# Side-chain changes in a minibinder against Tum1

The surface covered by the binder on Tum1, a probable 3-mercaptopyruvate sulfurtransferase from Schizosaccharomyces pombe, had two parts. One was a nonpolar patch of leucines, a proline and a tryptophan, bordered by lysines. The other was a long loop rich in charged and polar residues. The 107-residue minibinder lay across both, mainly through its first two helices.

Target sequence: MFSVGKKISFILPIKGVLQKLKDNAQKTVLLDATWYLPTDTKNGKKEYLESRLPGAQYFDIDEAKDHKNPLPHMLPPADEFASYVGKLGIDRNTNVIIYDRKGFFSSPRVFWTFKVFGHEHVFLFPNAFNAWKTEGLELETGEPRTPKPVVYEGAKLNKDLVASFDDIVKVIESPDAAGVHIVDARAHERFLGNVPESRPGLASGHIPTSINIPFTETTAAGITAPKPEEDLEKVFSSHGLTDKSVPIITSCGSGVTASVLFAALKECGFKDVRVYDESWSGYGKRANEDSSLLATGP

Starting binder: DRTEVEEYIIMALWIFYLAAEYLDEGKYDRALQMINHALKYAHRAHELSKKYGHTDLAEAAKRLIEAIEKLLQAIELAMQGDPEKAQRYIEKALELAQRADEILEKS

Predicted complex (target, then binder):
């Protein structure tokens, strides 16, 4: 065919980060989105309070959520998102650069959250702490910055980036007519149904018709960075994902690692990618009560 | 070579402005911490620019070192309870930093 306009990557190397931080025409905010599984002994907020990239604010996935929903990490209402990020000094014109200490683990969830509420100036900085140290840059310690709050206007949920349980049901009831790929980011043994879920009341298995791409297949050096785009394309094509126009819904345990797949798919130019926010935490309860919602094995 | 020097100047400018913001917020210990970072980067840029013979970048780095030193004086004055004199030093620091930034933009 032919070449079109060049893609603008939202995954920034340190040079791109520094250029945006230097740019006085548009404010830039660094966000530390470090989050660990509940079973981990580390605490992201505690680590942020000890040291951070200079001037960084902390985005707490467990605070910026729907507090009326018992499921973990559900998206907040749009007005609560706006209030939360406005207190961090972020308005709609602010460049937001998101990192996490693991590299490429929880920061994609926060990236997705900003995209869902219509924030276009949002970027990922993988492997941030190693890149920072390699460039000879130092971390900030002591009391974090308290930014001047701003008003965030126009936050509105973009339904094109979020999948509901009803959307999942439509796909599994008519898989050929739907033409949608459901992609599960969980470890393979959880997908197969070979191990129990850690939380009680969740079925073991996966959403019927879904395929498994454990999110670690898309990362390098453990989970410190995404694979290069060429290698990501090989990962996705090996699982039958070659047509960039086919709709994709990503899922996982609670929406965090599904967002890693979201970011990797978008970097590869997949045009229609949604995250199933409830993921297994919600779906697994329903599948435990209704076996028609559950599949096991390959 | 030349790109490496430019990157240190960019880092020093960014951290200098962050120090000024901390000073404005009354966060003197953070402002001093940022001053130390900015000086390290600006001195490195100055050393490298001389080593590689980039006289325009050496001048930018020198102006930036002067800006950072002036901002340090402003922080000390603010800590001593003389905010009006601190403000005048801030303004001079910003002028010097702008000159360094202008040299960088011409490259």
């Amino acid at each position: 065919m032919f070449s079109v306009g060049k893609k603008i990557s939202f995954i920034l190397p340190i040079k791109g980060v520094l250029q945006k931080l230097k740019d006085n025409a548009q404010k830039t905010v660094l966000l530390d989105a470090t989050w660990y599984l509940p079973t981990d002994t580390k605490n992201g907020k505690k680590e942020y309070l000890e040291s951070r990239l200079p001037g960084a604010q902390y985005f707490d996935i467990d605070e910026a959520k729907d507090h009326k929903n018992p499921l973990p990490h559900m998206l907040p209402p749009a007005d609560e998102f706006a209030s939360y990020v406005g207190k961090l000094g972020i308005d709609r014109n602010t460049n937001v650069i998101i990192y996490d200490r693991k590299g490429f683990f929880s920061s994609p969830r926060v990236f997705w959250t900003f995209k869902v509420f219509g924030h276009e100036h949002v970027f990922l900085f993988p492997n941030a702490f190693n890149a920072w140290k390699t460039e000879g840059l130092e971390l900030e310690t002591g009391e974090p910055r308290t930014p001047k709050p701003v008003v965030y206007e126009g936050a509105k949920l973009n339904k094109d980036l979020v999948a509901s349980f009803d959307d999942i049901v439509k796909v599994i009831e008519s898989p050929d007519a739907a033409g949608v790929h459901i992609v599960d980011a969980r470890a393979h043994e959880r997908f197969l149904g070979n191990v129990p879920e850690s939380r009680p009341g969740l079925a073991s298995g996966h959403i019927p018709t879904s395929i498994n791409i454990p999110f670690t297949e898309t990362t390098a050096a453990g989970i410190t960075a995404p694979k290069p785009e060429e290698d990501l394309e090989k990962v996705f094509s090996s699982h039958g994902l070659t047509d960039k126009s086919v709709p994709i819904i990503t899922s996982c345990g609670s929406g965090v690692t599904a967002s890693v797949l979201f970011a990797a798919l978008k970097e590869c130019g997949f045009k229609d990618v949604r995250v199933y926010d409830e993921s297994w935490s919600g779906y697994g309860k329903r599948a435990n009560e209704d076996s028609s919602l559950l599949a096991t094995g390959p | 070579d030349r790109t490496e020097v430019e990157e240190y100047i960019i880092m020093a400018l960014w951290i200098f402005y962050l120090a000024a913001e901390y000073l404005d917020e009354g966060k003197y210990d953070r402002a001093l911490q940022m001053i130390n970072h900015a000086l390290k980067y600006a001195h490195r840029a100055h050393e490298l620019s001389k080593k590689y013979g980039h006289t325009d970048l050496a001048e930018a780095a020198k102006r930036l070192i002067e800006a950072i030193e002036k901002l340090l004086q402003a922080i000390e004055l603010a800590m001593q309870g003389d905010p009006e004199k601190a403000q005048r030093y801030i303004e001079k620091a910003l002028e010097l930093a702008q000159r360094a930034d202008e040299i960088l933009e011409k490259s």

At the start, binder Met11, Trp14 and Ile15 covered the patch, formed by target Leu18, Leu21, Leu30, Pro54, Trp132 and Leu137. The far end of helix 1 and one face of helix 2 followed the target loop from Glu138 to Arg145. All structures and binding changes described here were computed, not measured.

## 1. E7W

E7W seemed to leave predicted affinity about where it was. In helix 1, Glu7 had formed a salt bridge with target Lys15 while sitting near the like charge of target Glu135. Tryptophan removed the charge and added bulk, but it could not be placed reliably, so its contacts were unknown. The starting design remained the running best.

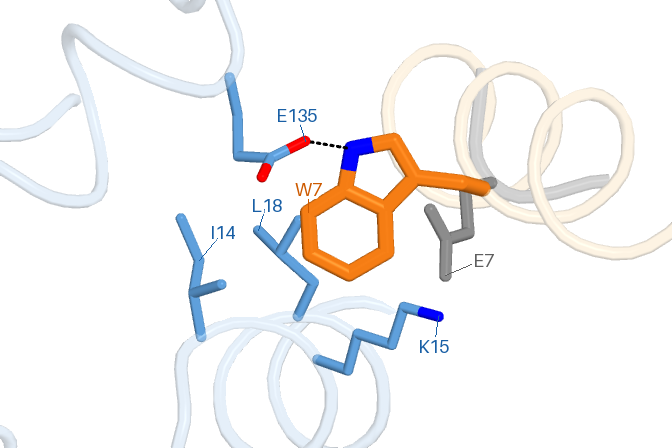
E7W, with the old side chain in gray, the new one in orange, and target Ile14, Lys15, Leu18 and Glu135 in blue. The close-ups each come from a single predicted structure, whose polar contacts are dashed; the text goes by what most predictions agree on, which may be fewer bonds.

## 2. Y22W

The candidate containing Y22W was predicted to bind far more loosely and was set aside. Tyr22, late in helix 1, had hydrogen-bonded to target Glu140 and rested against it and Arg145. Tryptophan is larger and lacks the hydroxyl, so it may have fitted this loop poorly, although there was no trustworthy structure to confirm that.

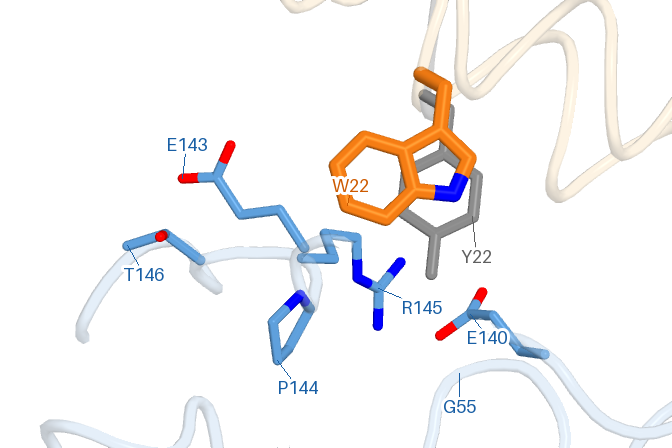
Y22W among target Gly55, Glu140, Glu143, Pro144, Arg145 and Thr146.

## 3. E7M

When E7M was introduced, the modelled complex was far tighter. Met7 gave up the salt bridge but still touched target Lys15, and now lay against target Leu18 and Glu135 too. Binder Leu13 and Trp14 also reached target Lys22.

Relief of the repulsion from Glu135 probably helped, but tryptophan had removed the same charge without benefit. The fit of a slender, flexible nonpolar chain therefore seemed to matter as well. E7M was carried forward.

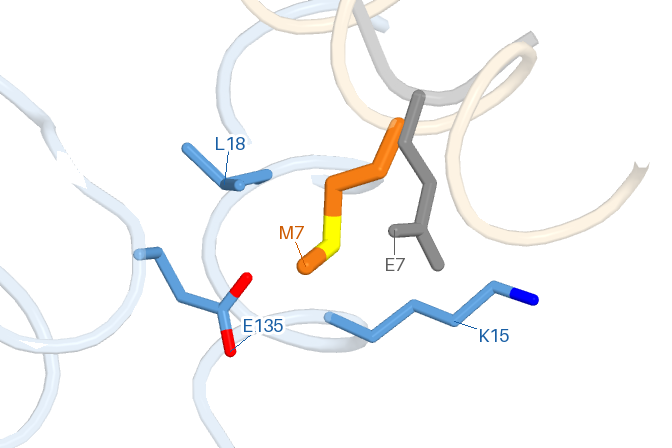
E7M beside target Lys15, Leu18 and Glu135.

## 4. I10Q

The I10Q variant was expected to bind far more weakly than the running best. Ile10, one turn along helix 1 from Met7, had nestled against target Leu18 and Lys22. The glutamine candidate gave no dependable pose. A plausible explanation was that a polar amide made a poor partner for a leucine and the hydrocarbon stem of a lysine. Ile10 stayed.

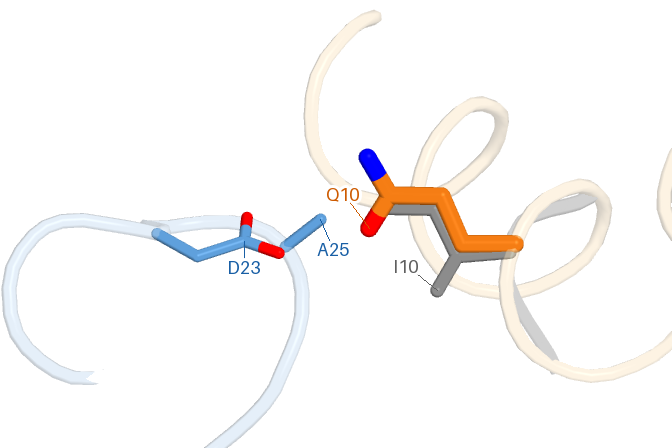
I10Q near target Asp23 and Ala25, with the old binder laid onto the new pose.

## 5. H37F

H37F appeared to lower computed affinity and was not kept. In helix 2, His37 had leaned on target Glu138, and phenylalanine touched both that residue and Leu139. The beginning of the binder gained contacts with target Met1 and Phe2, while binder Trp14 lost target Leu18 and Lys22, and binder Leu13 also lost Lys22. The larger ring may have shifted how the binder sat, so extra local contact was no guarantee of improvement.

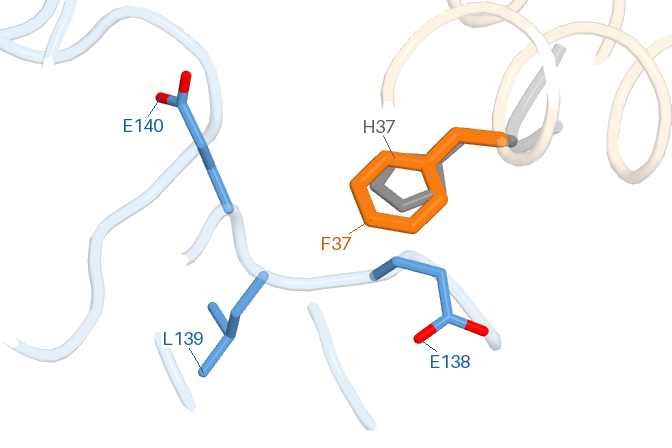
H37F beside target Glu138, Leu139 and Glu140.

## 6. H37L

The sequence containing H37L bound more tightly in the prediction and became the running best. Leu37 touched only target Glu138, as histidine had. The gains lay in helix 1, where Met7 reached target Leu137, Ile10 reached target Leu21, and Trp14 reached target Thr28.

Binder Leu13 and Trp14 lost the same contacts as with phenylalanine, so those losses alone could not explain the earlier result. Leucine perhaps let the binder settle onto the nonpolar patch better than either ring did.

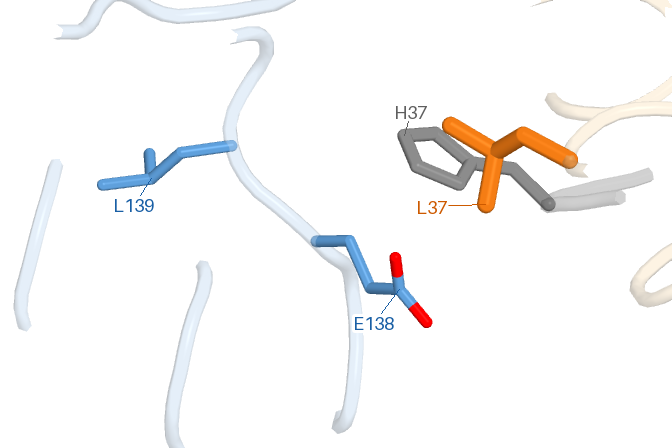
H37L next to target Glu138 and Leu139.

## 7. R2L

With R2L introduced, the predicted strength of the complex was essentially no different. Arg2, in the loop before helix 1, had made no lasting contact with the target. Leu2 formed a backbone hydrogen bond to target Lys15 and lay against target Leu18 and Gln19. Elsewhere, binder Glu6 gained a salt bridge to target Lys22, but binder Glu21, Gln33 and Met34 lost interactions with the long target loop. Gains and losses may have cancelled, and the mutation was not retained.

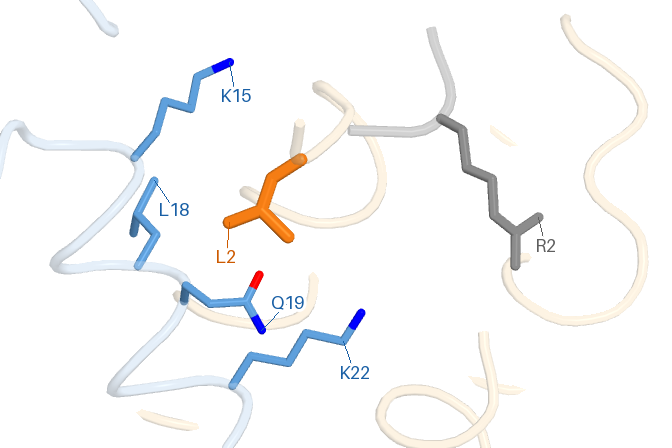
R2L near target Lys15, Leu18, Gln19 and Lys22, with the old binder superimposed on the new pose.

## 8. D24T

The D24T variant was predicted to show weaker binding than the running best. Asp24, near the end of helix 1, had formed a salt bridge with target Lys148, whereas neutral threonine found no consistent partner. Binder Arg30, Gln33 and Met34 also lost contacts along the target loop, although binder Asp101 gained one with target Asn24. Losing the charge pair likely contributed, and Asp24 was kept.

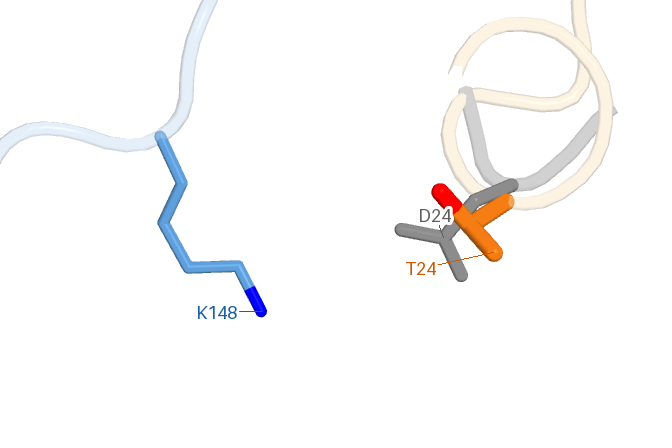
D24T and target Lys148.

## 9. R2N

R2N apparently left modelled affinity unchanged. Like arginine, asparagine made no stable contact with the target, which fitted an exchange between two polar residues facing solvent. Binder Leu104 lost a backbone hydrogen bond to target Lys22 at no evident cost. The running best stood.

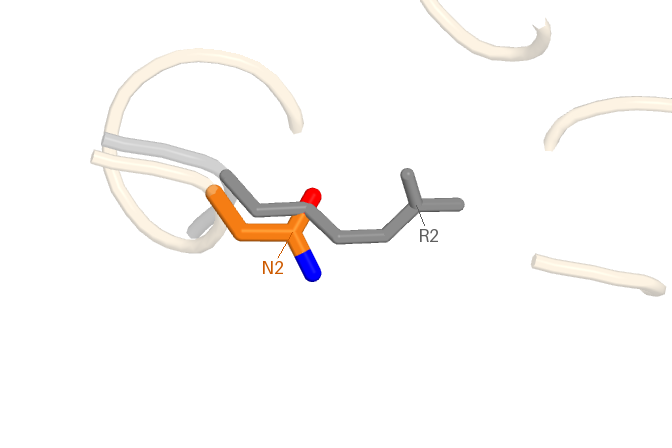
R2N, with no target residue close enough to be drawn.

## 10. E21S

The candidate containing E21S was computed to bind about as tightly as before. In helix 1, Glu21 had lain against target Arg145 and formed a salt bridge with it. The shorter, neutral serine hydrogen-bonded to the same arginine, while binder Ile10 lost touch with target Leu21. A negative charge thus seemed dispensable at position 21, but serine offered no advantage and was not adopted.

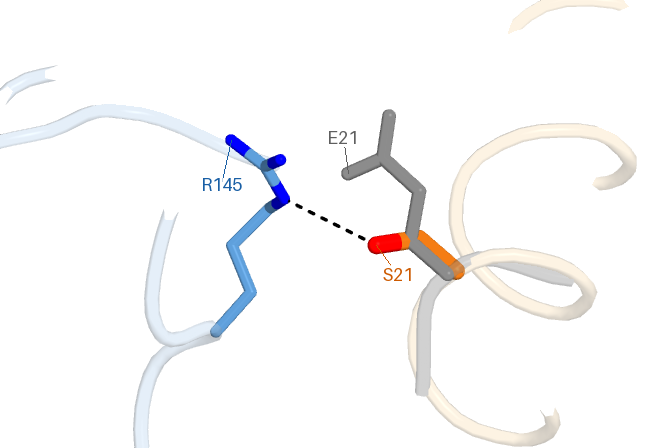
E21S beside target Arg145.

## 11. D24E

When D24E was introduced, the modelled complex was neither clearly tighter nor weaker. Glutamate preserved the salt bridge to target Lys148 despite its extra methylene, and binder Glu25 gained one with target Arg145. Taken with the threonine result, this suggested that charge mattered more than length at position 24. Aspartate remained in place.

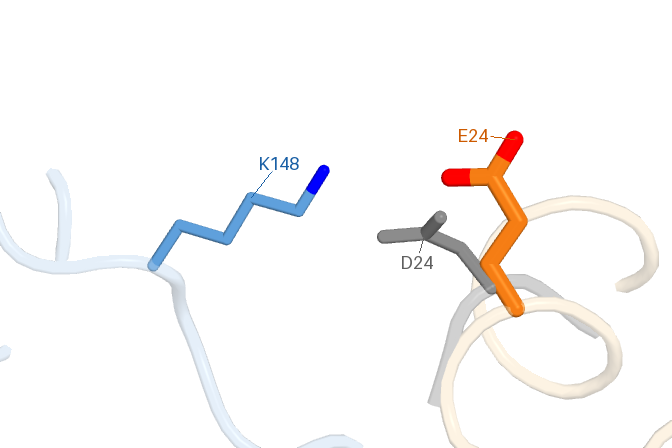
D24E and target Lys148.

## 12. R2V

The R2V variant was expected to bind slightly more strongly than the running best, and it was carried forward. Where arginine had lacked a regular partner, Val2 made a backbone hydrogen bond to target Lys15 and rested on target Leu18. Leucine had made these contacts too, but with losses along the target loop. The smaller valine may have secured the binder's N-terminus without disturbing the rest of the interface.

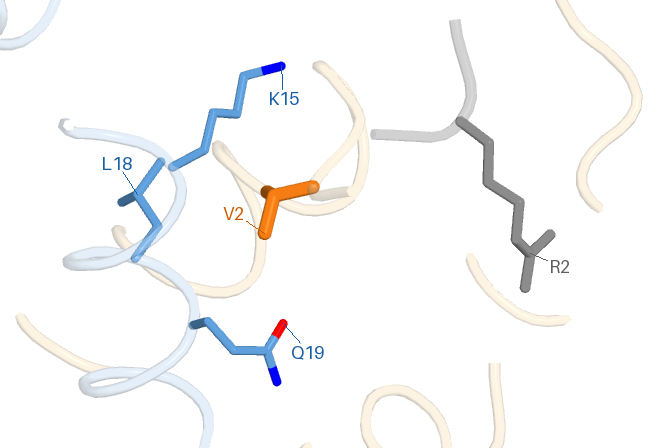
R2V near target Lys15, Leu18 and Gln19, with the old binder overlaid on the new pose.

## 13. E25Q

E25Q seemed to leave predicted affinity much as it was. At the end of helix 1, Glu25 had touched target Arg145 and Thr146 and hydrogen-bonded to the Thr146 backbone. Glutamine kept both interactions with Thr146, which need no charge, but left Arg145. Binder Asp24 lost its salt bridge to target Lys148 while binder Glu6 gained one to target Lys22, possibly in compensation. The mutation was not taken up.

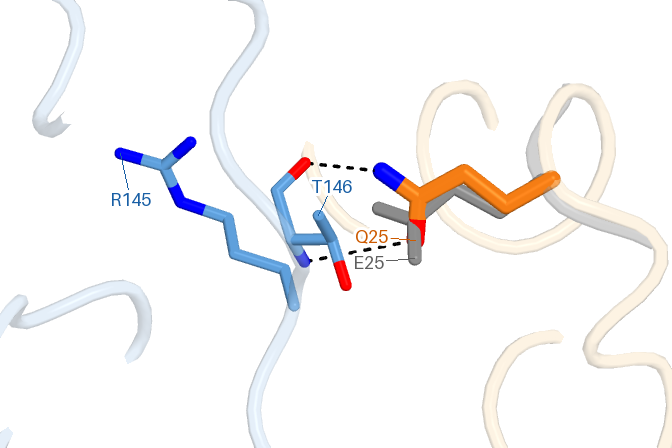
E25Q beside target Arg145 and Thr146.

## 14. K40Y

The sequence containing K40Y was predicted to bind more loosely. Lys40, in helix 2, had formed a salt bridge with target Glu138, and uncharged tyrosine put no persistent contact in its place. Binder Leu18, Glu25 and Met34 also lost packing against the target loop, despite helix 1 gaining contacts with target Lys22, Ala25 and Gln26. This acidic stretch of the loop probably suited a positive partner, and Lys40 was retained.

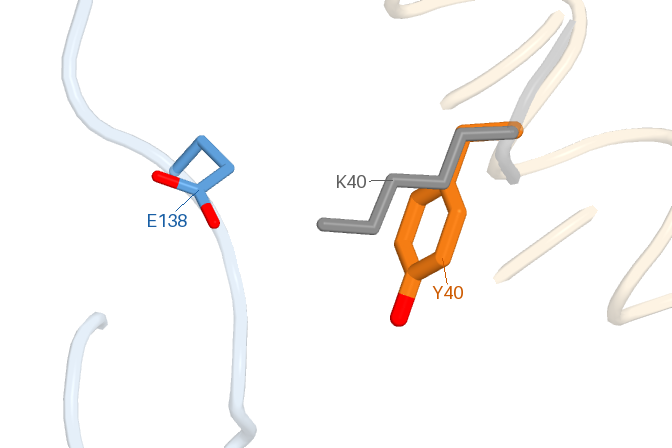
K40Y next to target Glu138.

## What the target wanted from a binder

The best design overall combined E7M, H37L and R2V. It was predicted to bind far better than the start, and its interface was modelled with confidence.

Final binder: DVTEVEMYIIMALWIFYLAAEYLDEGKYDRALQMINLALKYAHRAHELSKKYGHTDLAEAAKRLIEAIEKLLQAIELAMQGDPEKAQRYIEKALELAQRADEILEKS

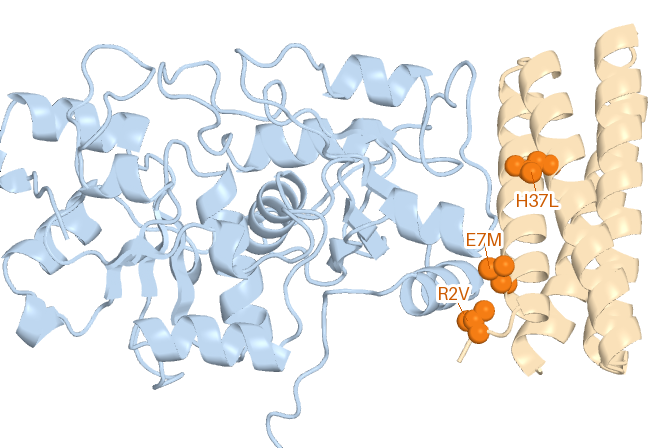
The whole final complex, with the target in pale blue, the binder in pale orange, and the side chains that differ from the start as orange spheres.

Over the nonpolar patch, the predictions favored nonpolar side chains of moderate size: methionine at binder position 7, isoleucine at 10 and, by a slight margin, valine at 2. Binder Met11, Trp14, Ile15, Leu18 and Tyr41 completed this face, although their importance was inferred from contacts alone.

Along the target loop, they favored tyrosine at binder position 22, either acidic residue at 24, leucine at 37 and lysine at 40. Positions 21 and 25 tolerated neutral residues that still formed hydrogen bonds. The changes to avoid, according to the predictions, were a polar amide at position 10, larger rings at 22 and 37, and uncharged replacements such as threonine at 24 or tyrosine at 40.